# Reshaping an antibody against glycine cleavage system H protein

A conserved lysine at the tip of a hairpin carries the lipoyl arm of glycine cleavage system H protein. In our target, the H protein of Hyalella azteca, an antibody Fv is modelled against that lysine's loop and the neighbouring strands and helices. All structures and binding effects described here are computed, and none has been measured.

Target sequence: GRKFSDKHEWVEVSGSSGKIGITNYAQDALGDIVYAQLPELDSEFSQGDECGALESVKAASELYCPVSGRVTEVNSAAEDQPSLINKSCYDEGWLFKVELTKPEELDGLMDETAYKNFVRSLTDS

Starting Fv: VH: EVHLVESGGALVKPGGSLKLSCAASGFTFSKRLSSWVRQTPDKRLEWVATINPSGNGTYYPDSVKGQFTISRDNAKNTLYLQMSSLKSEDTAMYYCSIGLRLSLLYWGQGTSVTVSS VL: DVLMTQTPLSLPVSLGDQASISCKSSQSLQNFLGTNLLEWYLQKPGQSPKLLVYKGSNLFSGVPDRFSGSGSGTDFTLKISRVEAEDLGTYYCFQSLFIPPAFGGGTKLEIK

Structure prediction before any mutation:
């Protein structure tokens, strides 16, 4: 299953590789995304580092790296057509992949149930 | 070192057209949002256009929508602003800028456009 | 569209004074992550604007630490702890959250 950050990013792990995107809450909060600045290949980030940006007609947002790792792949389809992130944020609209350098950090991220409760707490206040 | 150099500013008559250029170097131009900002004689600053890195997304305020066209040539590291139906209120110093998100991190030195009869 | 209001319009100072400039927006400049997308620029006479502060409070590279940005939401302040001659010019706030992004009207910092 996916792990989730409080910055509304998800990580889907396969072996030592993590695929990263934003949640439906985040893409809905942004509105129609018109620009995605994704990290460069081979860049290294620590958990929580700002690694990119998403821009919409409604709002702008920084993108944080939810786990420590080195960027191994960037989704050029999402860069070329940022609306893919809105249409398919959990599937075709993934953003980038990392080689995990501190896989224990995954234990501090939310599972799907915890994330749903987190989002509910933001909307109930 | 980031370098942005605007050119093409001129004195033009009302109703005229002008195309501004901005030559970029010292960074990966093709990966940056690029914008034009103008400064009118009263020193007010006004954002006038933004283009995404691929060139397929452009944004304008209502004041210039349909009048200005932003474009880019990533192979030449050049940003353009095509201006048409120019009016006296378009008289300004025109700056190109590059940024992250809509922020304007680096600015050129500007090129002057005067619209006068 | 977001209205950006700067005060004062002119700020006469003596060198070494503290200076304080206010910027207010008609809508909150916090995005859904809580980040304030508010910038401060300085335009020295005869020059293009230069970035001083981004995200409301972060100093851009090379900016002296006598500059500080503070505030959140709709109310932002730029402070200069000890004004130097090189700080003279016009200061602009800028919201980068919404399209169209927008500048404040400017504050001219000048010697009295």
């Amino acid at each position: 299953g996916r792990k989730f950050s409080d910055k509304h990013e998800w990580v889907e792990v396969s072996g030592s590789s993590g695929k990263i995107g934003i949640t439906n809450y985040a893409q809905d909060a942004l509105g129609d995304i018109v620009y995605a600045q994704l990290p460069e290949l081979d860049s290294e980030f620590s958990q929580g580092d700002e690694c990119g940006a998403l821009e919409s007609v409604k709002a702008a947002s920084e993108l944080y790296c939810p786990v420590s790792g080195r960027v191994t792949e960037v989704n050029s389809a999402a860069e070329d057509q940022p609306s893919l992130i809105n249409k398919s944020c959990y599937d075709e609209g993934w953003l980038f992949k990392v080689e995990l350098t501190k896989p224990e950090e995954l234990d501090g991220l939310m599972d799907e149930t915890a994330y749903k409760n987190f989002v509910r707490s933001l909307t109930d206040s | 070192e980031v370098h942005l150099v605007e050119s093409g500013g001129a004195l033009v008559k009302p109703g005229g057209s002008l195309k501004l250029s901005c030559a970029a170097s010292g960074f990966t131009f093709s990966k940056r949002l690029s914008s034009w900002v103008r400064q009118t004689p009263d020193k007010r600053l006004e954002w006038v256009a933004t283009i995404n890195p691929s060139g397929n997304g452009t944004y304008y305020p209502d004041s210039v929508k349909g009048q200005f066209t932003i474009s880019r040539d990533n192979a030449k590291n050049t940003l353009y602003l095509q201006m048409s139906s120019l009016k006296s209120e378009d008289t300004a110093m025109y700056y190109c800028s590059i940024g992250l998100r809509l922020s304007l991190l680096y600015w050129g030195q500007g090129t002057s456009v005067t619209v006068s009869s | 569209d977001v209205l950006m209001t700067q005060t004062p319009l002119s700020l006469p100072v003596s060198l070494g004074d503290q200076a304080s400039i206010s910027c207010k927006s008609s809508q909150s400049l916090q995005n859904f992550l809580g980040t304030n997308l508010l910038e401060w620029y300085l335009q020295k006479p005869g020059q293009s604007p230069k970035l001083l502060v981004y995200k409301g409070s972060n100093l851009f590279s090379g900016v002296p630490d006598r500059f500080s940005g503070s505030g959140s939401g709709t109310d932002f302040t730029l402070k200069i702890s000890r004004v130097e001659a090189e700080d003279l010019g016009t200061y602009y706030c800028f919201q980068s959250l919404f399209i169209p992004p927008a500048f404040g009207g400017g504050t001219k910092l000048e010697i009295k």

Residues are numbered sequentially along each chain, and antibody residues are marked VH or VL. Each mutant is built from and compared with the best design so far, called the working design.

## 1. VH Lys31Tyr/Leu33Trp

Both changes put aromatic rings in CDR-H1. VH Lys31 only grazes target Gln37 and Glu40, while VH Leu33 rests against target Tyr35.

The mutant ranks lower, and the working design stays. No reliable pose emerges, so the new contacts are unknown. Crowding beside target Tyr35 or loss of a positive charge near Glu40 could be responsible, but the two changes cannot be separated.

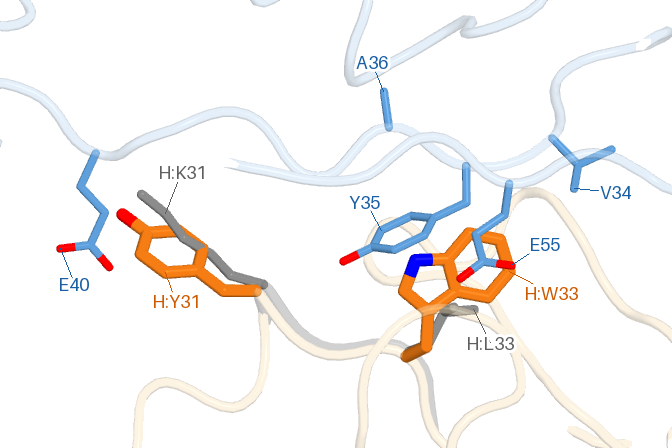
VH Lys31Tyr/Leu33Trp, laid onto the earlier design's pose near target Val34, Tyr35, Glu40 and Glu55, with old side chains gray, new ones orange and target residues blue. These views use one predicted model apiece and draw its polar contacts as dashes; the text follows the consensus of the predictions, so the two can differ.

## 2. VL Leu33Ile

VL Leu33, in CDR-L1, lies against target Lys7, Glu62 and Tyr64. Isoleucine is the same size but branches closer to the backbone.

The change is predicted to be tolerated, with no gain, and is not kept. Isoleucine touches only target Lys7, which suggests that leucine's packing on Glu62 and Tyr64 contributes little.

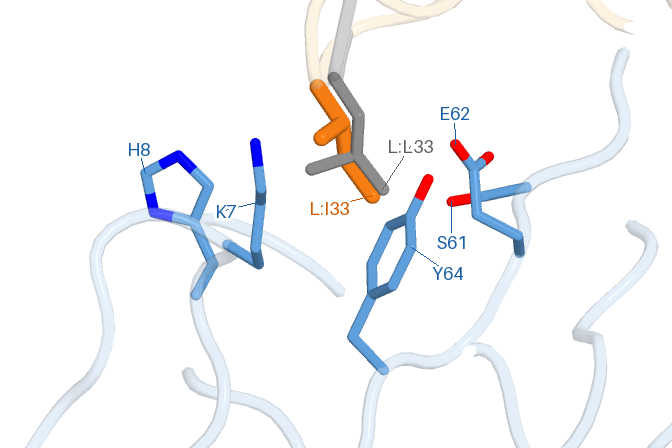
VL Leu33Ile beside target Lys7, Glu62 and Tyr64.

## 3. VL Asn31Tyr

VL Asn31, also in CDR-L1, hydrogen-bonds to the backbone of target Ala60 and to Glu62.

Tyrosine here is predicted to diminish binding sharply, and the asparagine stays. The model cannot place the mutant with confidence. A short amide can both donate and accept hydrogen bonds close to its own backbone, and a long ring with a distant hydroxyl probably cannot reproduce that geometry.

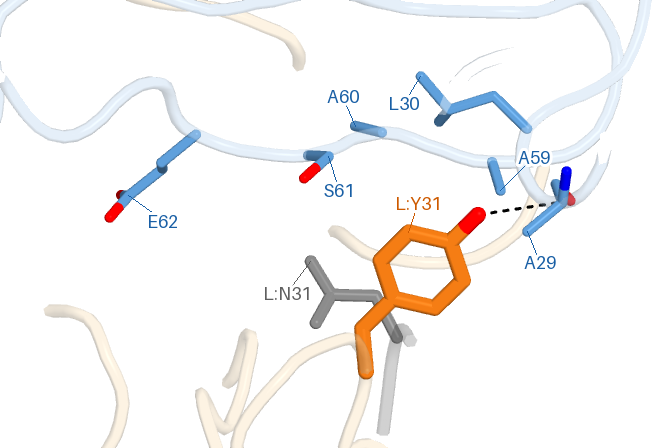
VL Asn31Tyr near target Ala59, Ala60, Ser61 and Glu62.

## 4. VL Thr35His

VL Thr35 approaches target Glu62 from the same loop, both packing against it and forming a hydrogen bond.

By the model, this mutant is less likely to bind, and it is set aside. Its pose is uncertain. Histidine can also donate a hydrogen bond, so the likely difficulty is the size and reach of its ring.

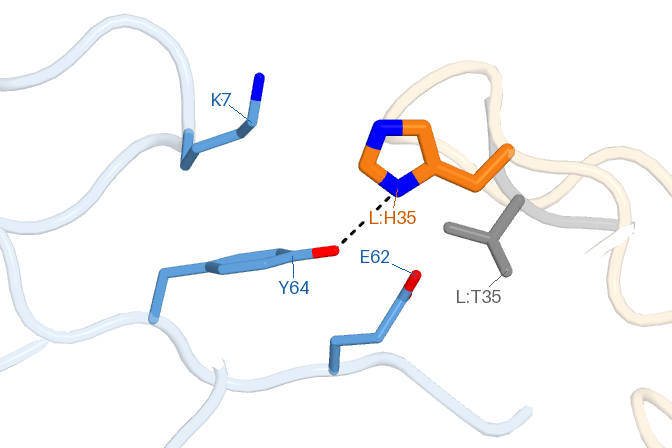
VL Thr35His with target Lys7, Glu62 and Tyr64.

## 5. VH Asn52Leu

VH Asn52, in CDR-H2, packs against target Tyr35 without hydrogen-bonding to the target.

Leucine is predicted to boost binding, and this mutant becomes the working design. The partner is still target Tyr35. A hydrocarbon side chain probably suits that ring better than an amide, which pays to shed water and here gains no hydrogen bond across the interface.

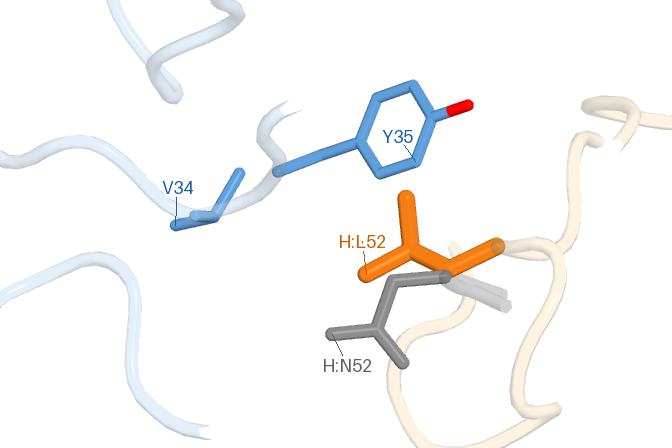
VH Asn52Leu beside target Val34 and Tyr35.

## 6. VH Leu52Ile, VL Phe32Leu

VH Leu52 contacts target Tyr35. VL Phe32, in CDR-L1, nestles among target His8, Ser61 and the helical residues Ala26, Ala29 and Leu30.

The pair is predicted to be damaging and is dropped. VH Ile52 still meets target Tyr35, but VL Leu32 reaches only Leu30. An underfilled pocket is the more plausible cause, although neither change is tested alone.

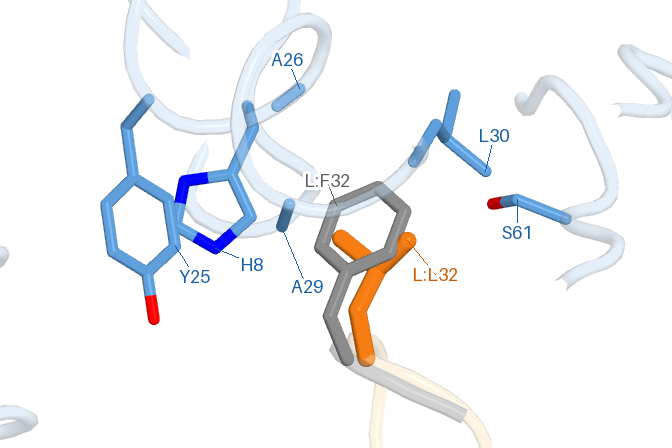
VL Phe32Leu among target His8, Ala26, Ala29, Leu30 and Ser61.

## 7. VL Leu33Phe

This change puts a ring where VL Leu33 meets target Lys7, Glu62 and Tyr64.

The mutant ranks far lower and is discarded. It yields no dependable pose. Since isoleucine is tolerated here despite touching less, the position seems to be limited by space: losing some packing costs little, while a larger, rigid side chain may not fit.

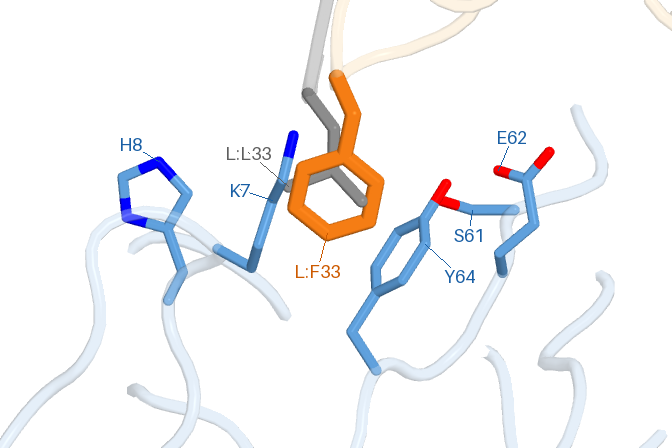
VL Leu33Phe near target Lys7, His8, Glu62 and Tyr64.

## 8. VH Lys31Trp

In the working design, VH Lys31 only brushes target Tyr35, Gln37 and Glu40.

Tryptophan is predicted to diminish binding, so lysine remains. Yet the new residue packs on target Pro39 and Glu40 and forms a backbone hydrogen bond with Gln37. These contacts do not explain the result. Losing a positive charge near an acidic surface may matter, as it may in mutant 1.

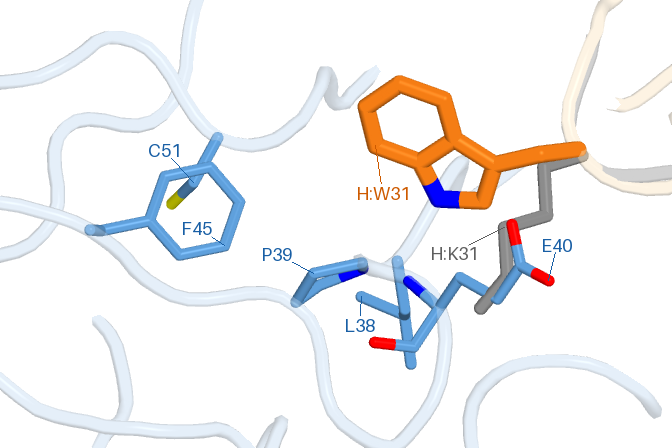
VH Lys31Trp near target Leu38, Pro39 and Glu40, with the old binder laid onto the new pose.

## 9. VH Leu33Tyr/Pro53Lys

VH Leu33 in CDR-H1 and VH Pro53 in CDR-H2 both press against target Tyr35.

The model finds this mutant much less likely to bind, and it is not carried forward. VH Tyr33 packs on target Tyr35 and Glu55, while VH Lys53 leaves Tyr35 and hydrogen-bonds to the backbone of Glu79. Elsewhere, VL Ile99 gains contact with target Val57 and VH Arg101 loses contact with Glu62. Removing proline may loosen its loop, or the added ring may disturb the fit around Tyr35. Mutant 1 also carries a ring at VH 33, but neither isolates it.

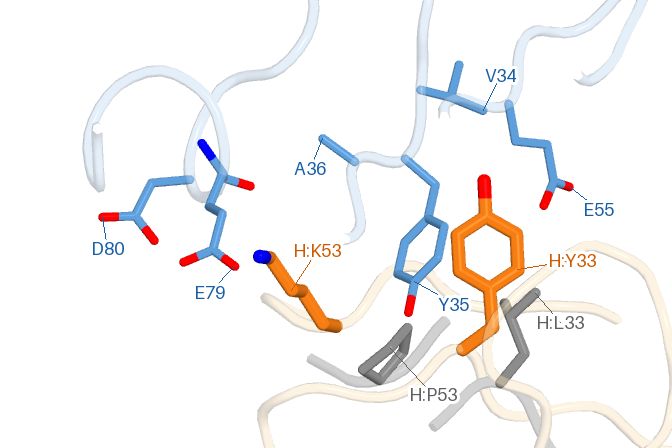
VH Leu33Tyr/Pro53Lys with target Tyr35, Glu55 and Glu79.

## 10. VL Phe32Tyr/Phe98Gln

VL Phe32 occupies the pocket lined by target His8, Ala26, Ala29, Leu30 and Ser61. VL Phe98, in CDR-L3, hardly reaches target Lys58, the hairpin lysine.

Together the changes are predicted to be advantageous, and both enter the working design. VL Tyr32 keeps all the pocket contacts, and VL Gln98 packs against target Lys58. Next door, VL Ile99 now packs on target Val57 and pairs with it backbone to backbone. A flexible polar residue may let CDR-L3 settle closer to the hairpin, though the gain could come from either change.

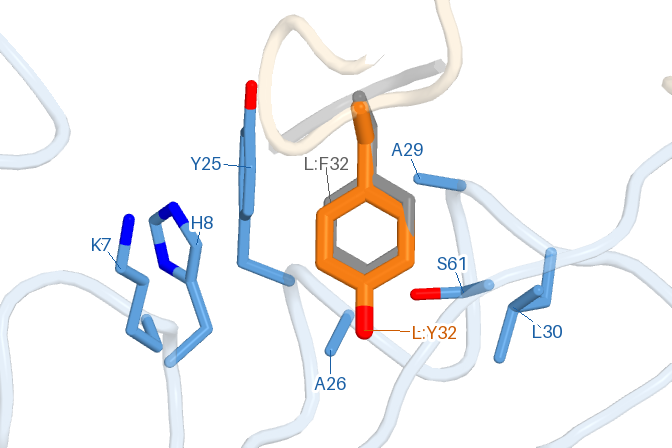
VL Phe32Tyr among target His8, Ala26, Ala29, Leu30 and Ser61.

## 11. VH Gly99Arg, VL Leu97Tyr

VH Gly99, in CDR-H3, has no lasting contact with the target. VL Leu97, in CDR-L3, packs on target Ala59 and shares a backbone hydrogen bond with Ala60.

This mutant ranks far higher and becomes the working design. VH Arg99 forms a salt bridge with target Glu55 and a backbone hydrogen bond with Gln37, while VL Tyr97 preserves leucine's contacts.

The surrounding contacts shift too. VH Arg32 gains a salt bridge with target Glu40 and packs on Gln37, VH Lys31 reaches Glu79, and VH Arg101 withdraws from Ala53, Glu55 and Ala60. Better pairing of charges is an attractive explanation, but the tyrosine may share the credit.

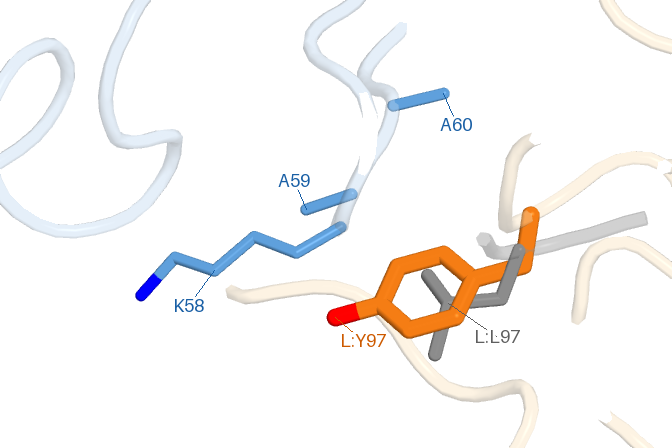
VL Leu97Tyr beside target Lys58, Ala59 and Ala60.

## 12. VH Leu52Ile, VL Leu37Trp

VH Leu52 now rests on target Val34, and VL Leu37, in CDR-L1, rests on target Ala60.

The mutant ranks about level, leaving the working design unchanged. VL Trp37 spreads across target Ala60, Ser61 and Glu62, while VH Ile52 scarcely touches Val34. VH Leu102 trades target Glu55 for Glu50 and VL Tyr97 adds packing on Ala60, but VH Lys31 and Arg32 lose their packing on Glu79 and Gln37. Gains and losses may simply cancel.

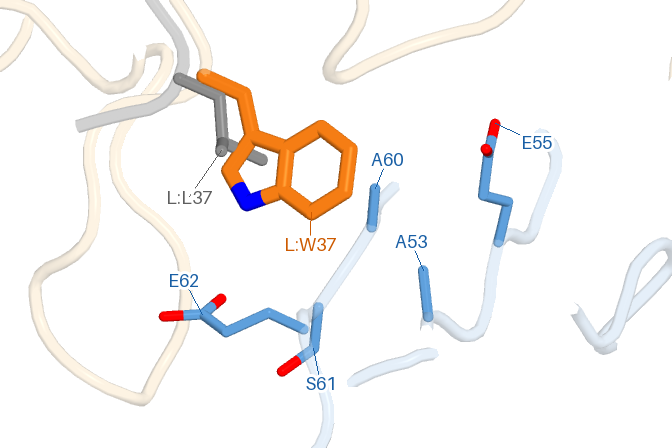
VL Leu37Trp with target Ala60, Ser61 and Glu62.

## 13. VH Arg32Thr/Arg101Lys

VH Arg32, in CDR-H1, packs on target Gln37 and forms a salt bridge with Glu40. VH Arg101, in CDR-H3, now only skims target Gln37 and Glu50.

The pair is predicted to be tolerated, but brings no advantage and is not adopted. VH Thr32 gives up the salt bridge and just grazes target Tyr35, while VH Lys101 makes a backbone hydrogen bond with Gln37. VH Arg99 adds packing on target Glu55, as VH Lys31 and Leu102 lose packing on Glu79 and Ala60. The Glu40 salt bridge therefore looks dispensable, or at least replaceable.

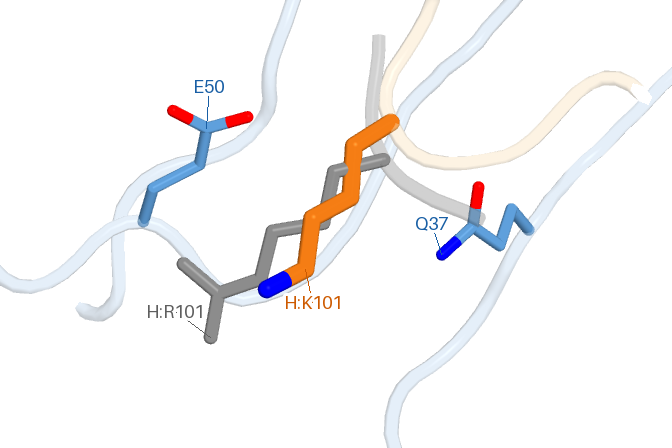
VH Arg101Lys near target Gln37 and Glu50.

## 14. VH Leu52Lys, VL Leu37Ile

The residues replaced are again VH Leu52, against target Val34, and VL Leu37, against target Ala60.

Predicted binding is essentially unchanged, and both leucines stay. VH Lys52 packs on target Tyr35 and hydrogen-bonds to the backbone of Val34, whereas VL Ile37 makes only faint contact with Ala60 and Glu62. VH Asn56 gains a hydrogen bond to the backbone of target Asp80 and VL Tyr97 packs on Ala60, but CDR-H1 loses contacts with Tyr35, Gln37 and Glu79. Lysine's hydrocarbon stem may stand in for leucine while its tip finds a polar partner.

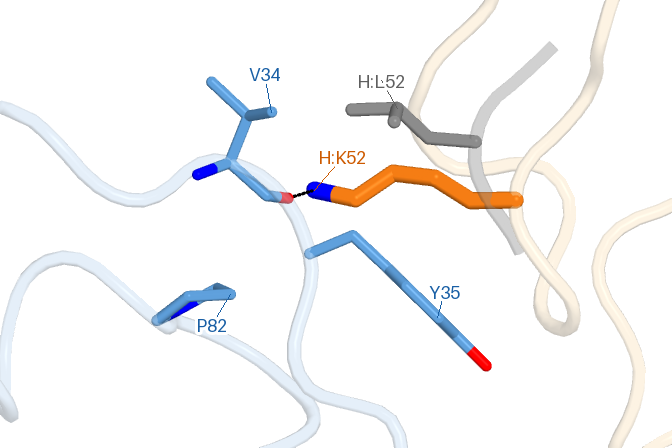
VH Leu52Lys beside target Val34 and Tyr35.

## What this target wants from a binder

The best design is mutant 11, which carries VH Asn52Leu/Gly99Arg and VL Phe32Tyr/Leu97Tyr/Phe98Gln. It ranks far higher than the start, and its interface is modelled with confidence.

Final Fv: VH: EVHLVESGGALVKPGGSLKLSCAASGFTFSKRLSSWVRQTPDKRLEWVATILPSGNGTYYPDSVKGQFTISRDNAKNTLYLQMSSLKSEDTAMYYCSIRLRLSLLYWGQGTSVTVSS VL: DVLMTQTPLSLPVSLGDQASISCKSSQSLQNYLGTNLLEWYLQKPGQSPKLLVYKGSNLFSGVPDRFSGSGSGTDFTLKISRVEAEDLGTYYCFQSYQIPPAFGGGTKLEIK

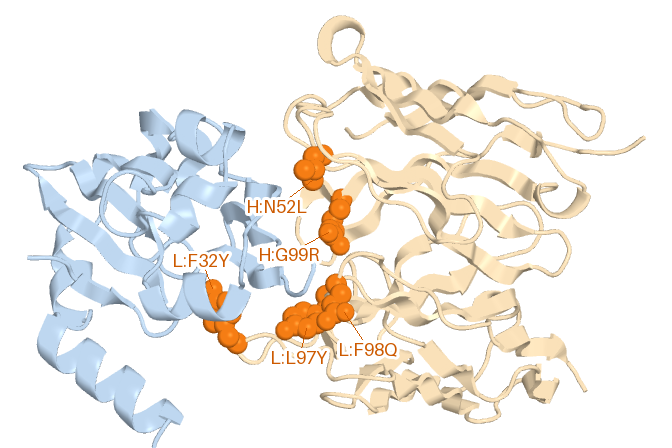
The final complex, with the target pale blue, the binder pale orange and side chains that differ from the start as orange spheres.

In CDR-L1, the predictions favor small polar residues, VL Asn31 and Thr35, facing target Ala60 and Glu62. They favor a ring at VL 32 for the pocket between target His8 and the helix, where the final tyrosine also hydrogen-bonds to Ser61, and a medium aliphatic residue at VL 33. In CDR-L3, VL Tyr97, Gln98 and Ile99 follow the target hairpin from Val57 to Ala60, largely through hydrogen bonds involving the backbone.

Around target Val34 and Tyr35, the favored arrangement is nonpolar packing from VH Leu33, Leu52 and Pro53, although position 52 appears to accept lysine too. The acidic surface is met by positive charges: VH Arg99 with target Glu55, VH Lys31 with Glu79, VL Lys55 with Glu50 and, less critically, VH Arg32 with Glu40.

The predictions argue against bulky rings at VL 31, 33 and 35 and at VH 31. With less certainty, they also disfavor a ring at VH 33, replacing VH Pro53 and shrinking VL 32. Extra contacts alone do not ensure stronger predicted binding; side chains that match the local space and charge appear to matter more.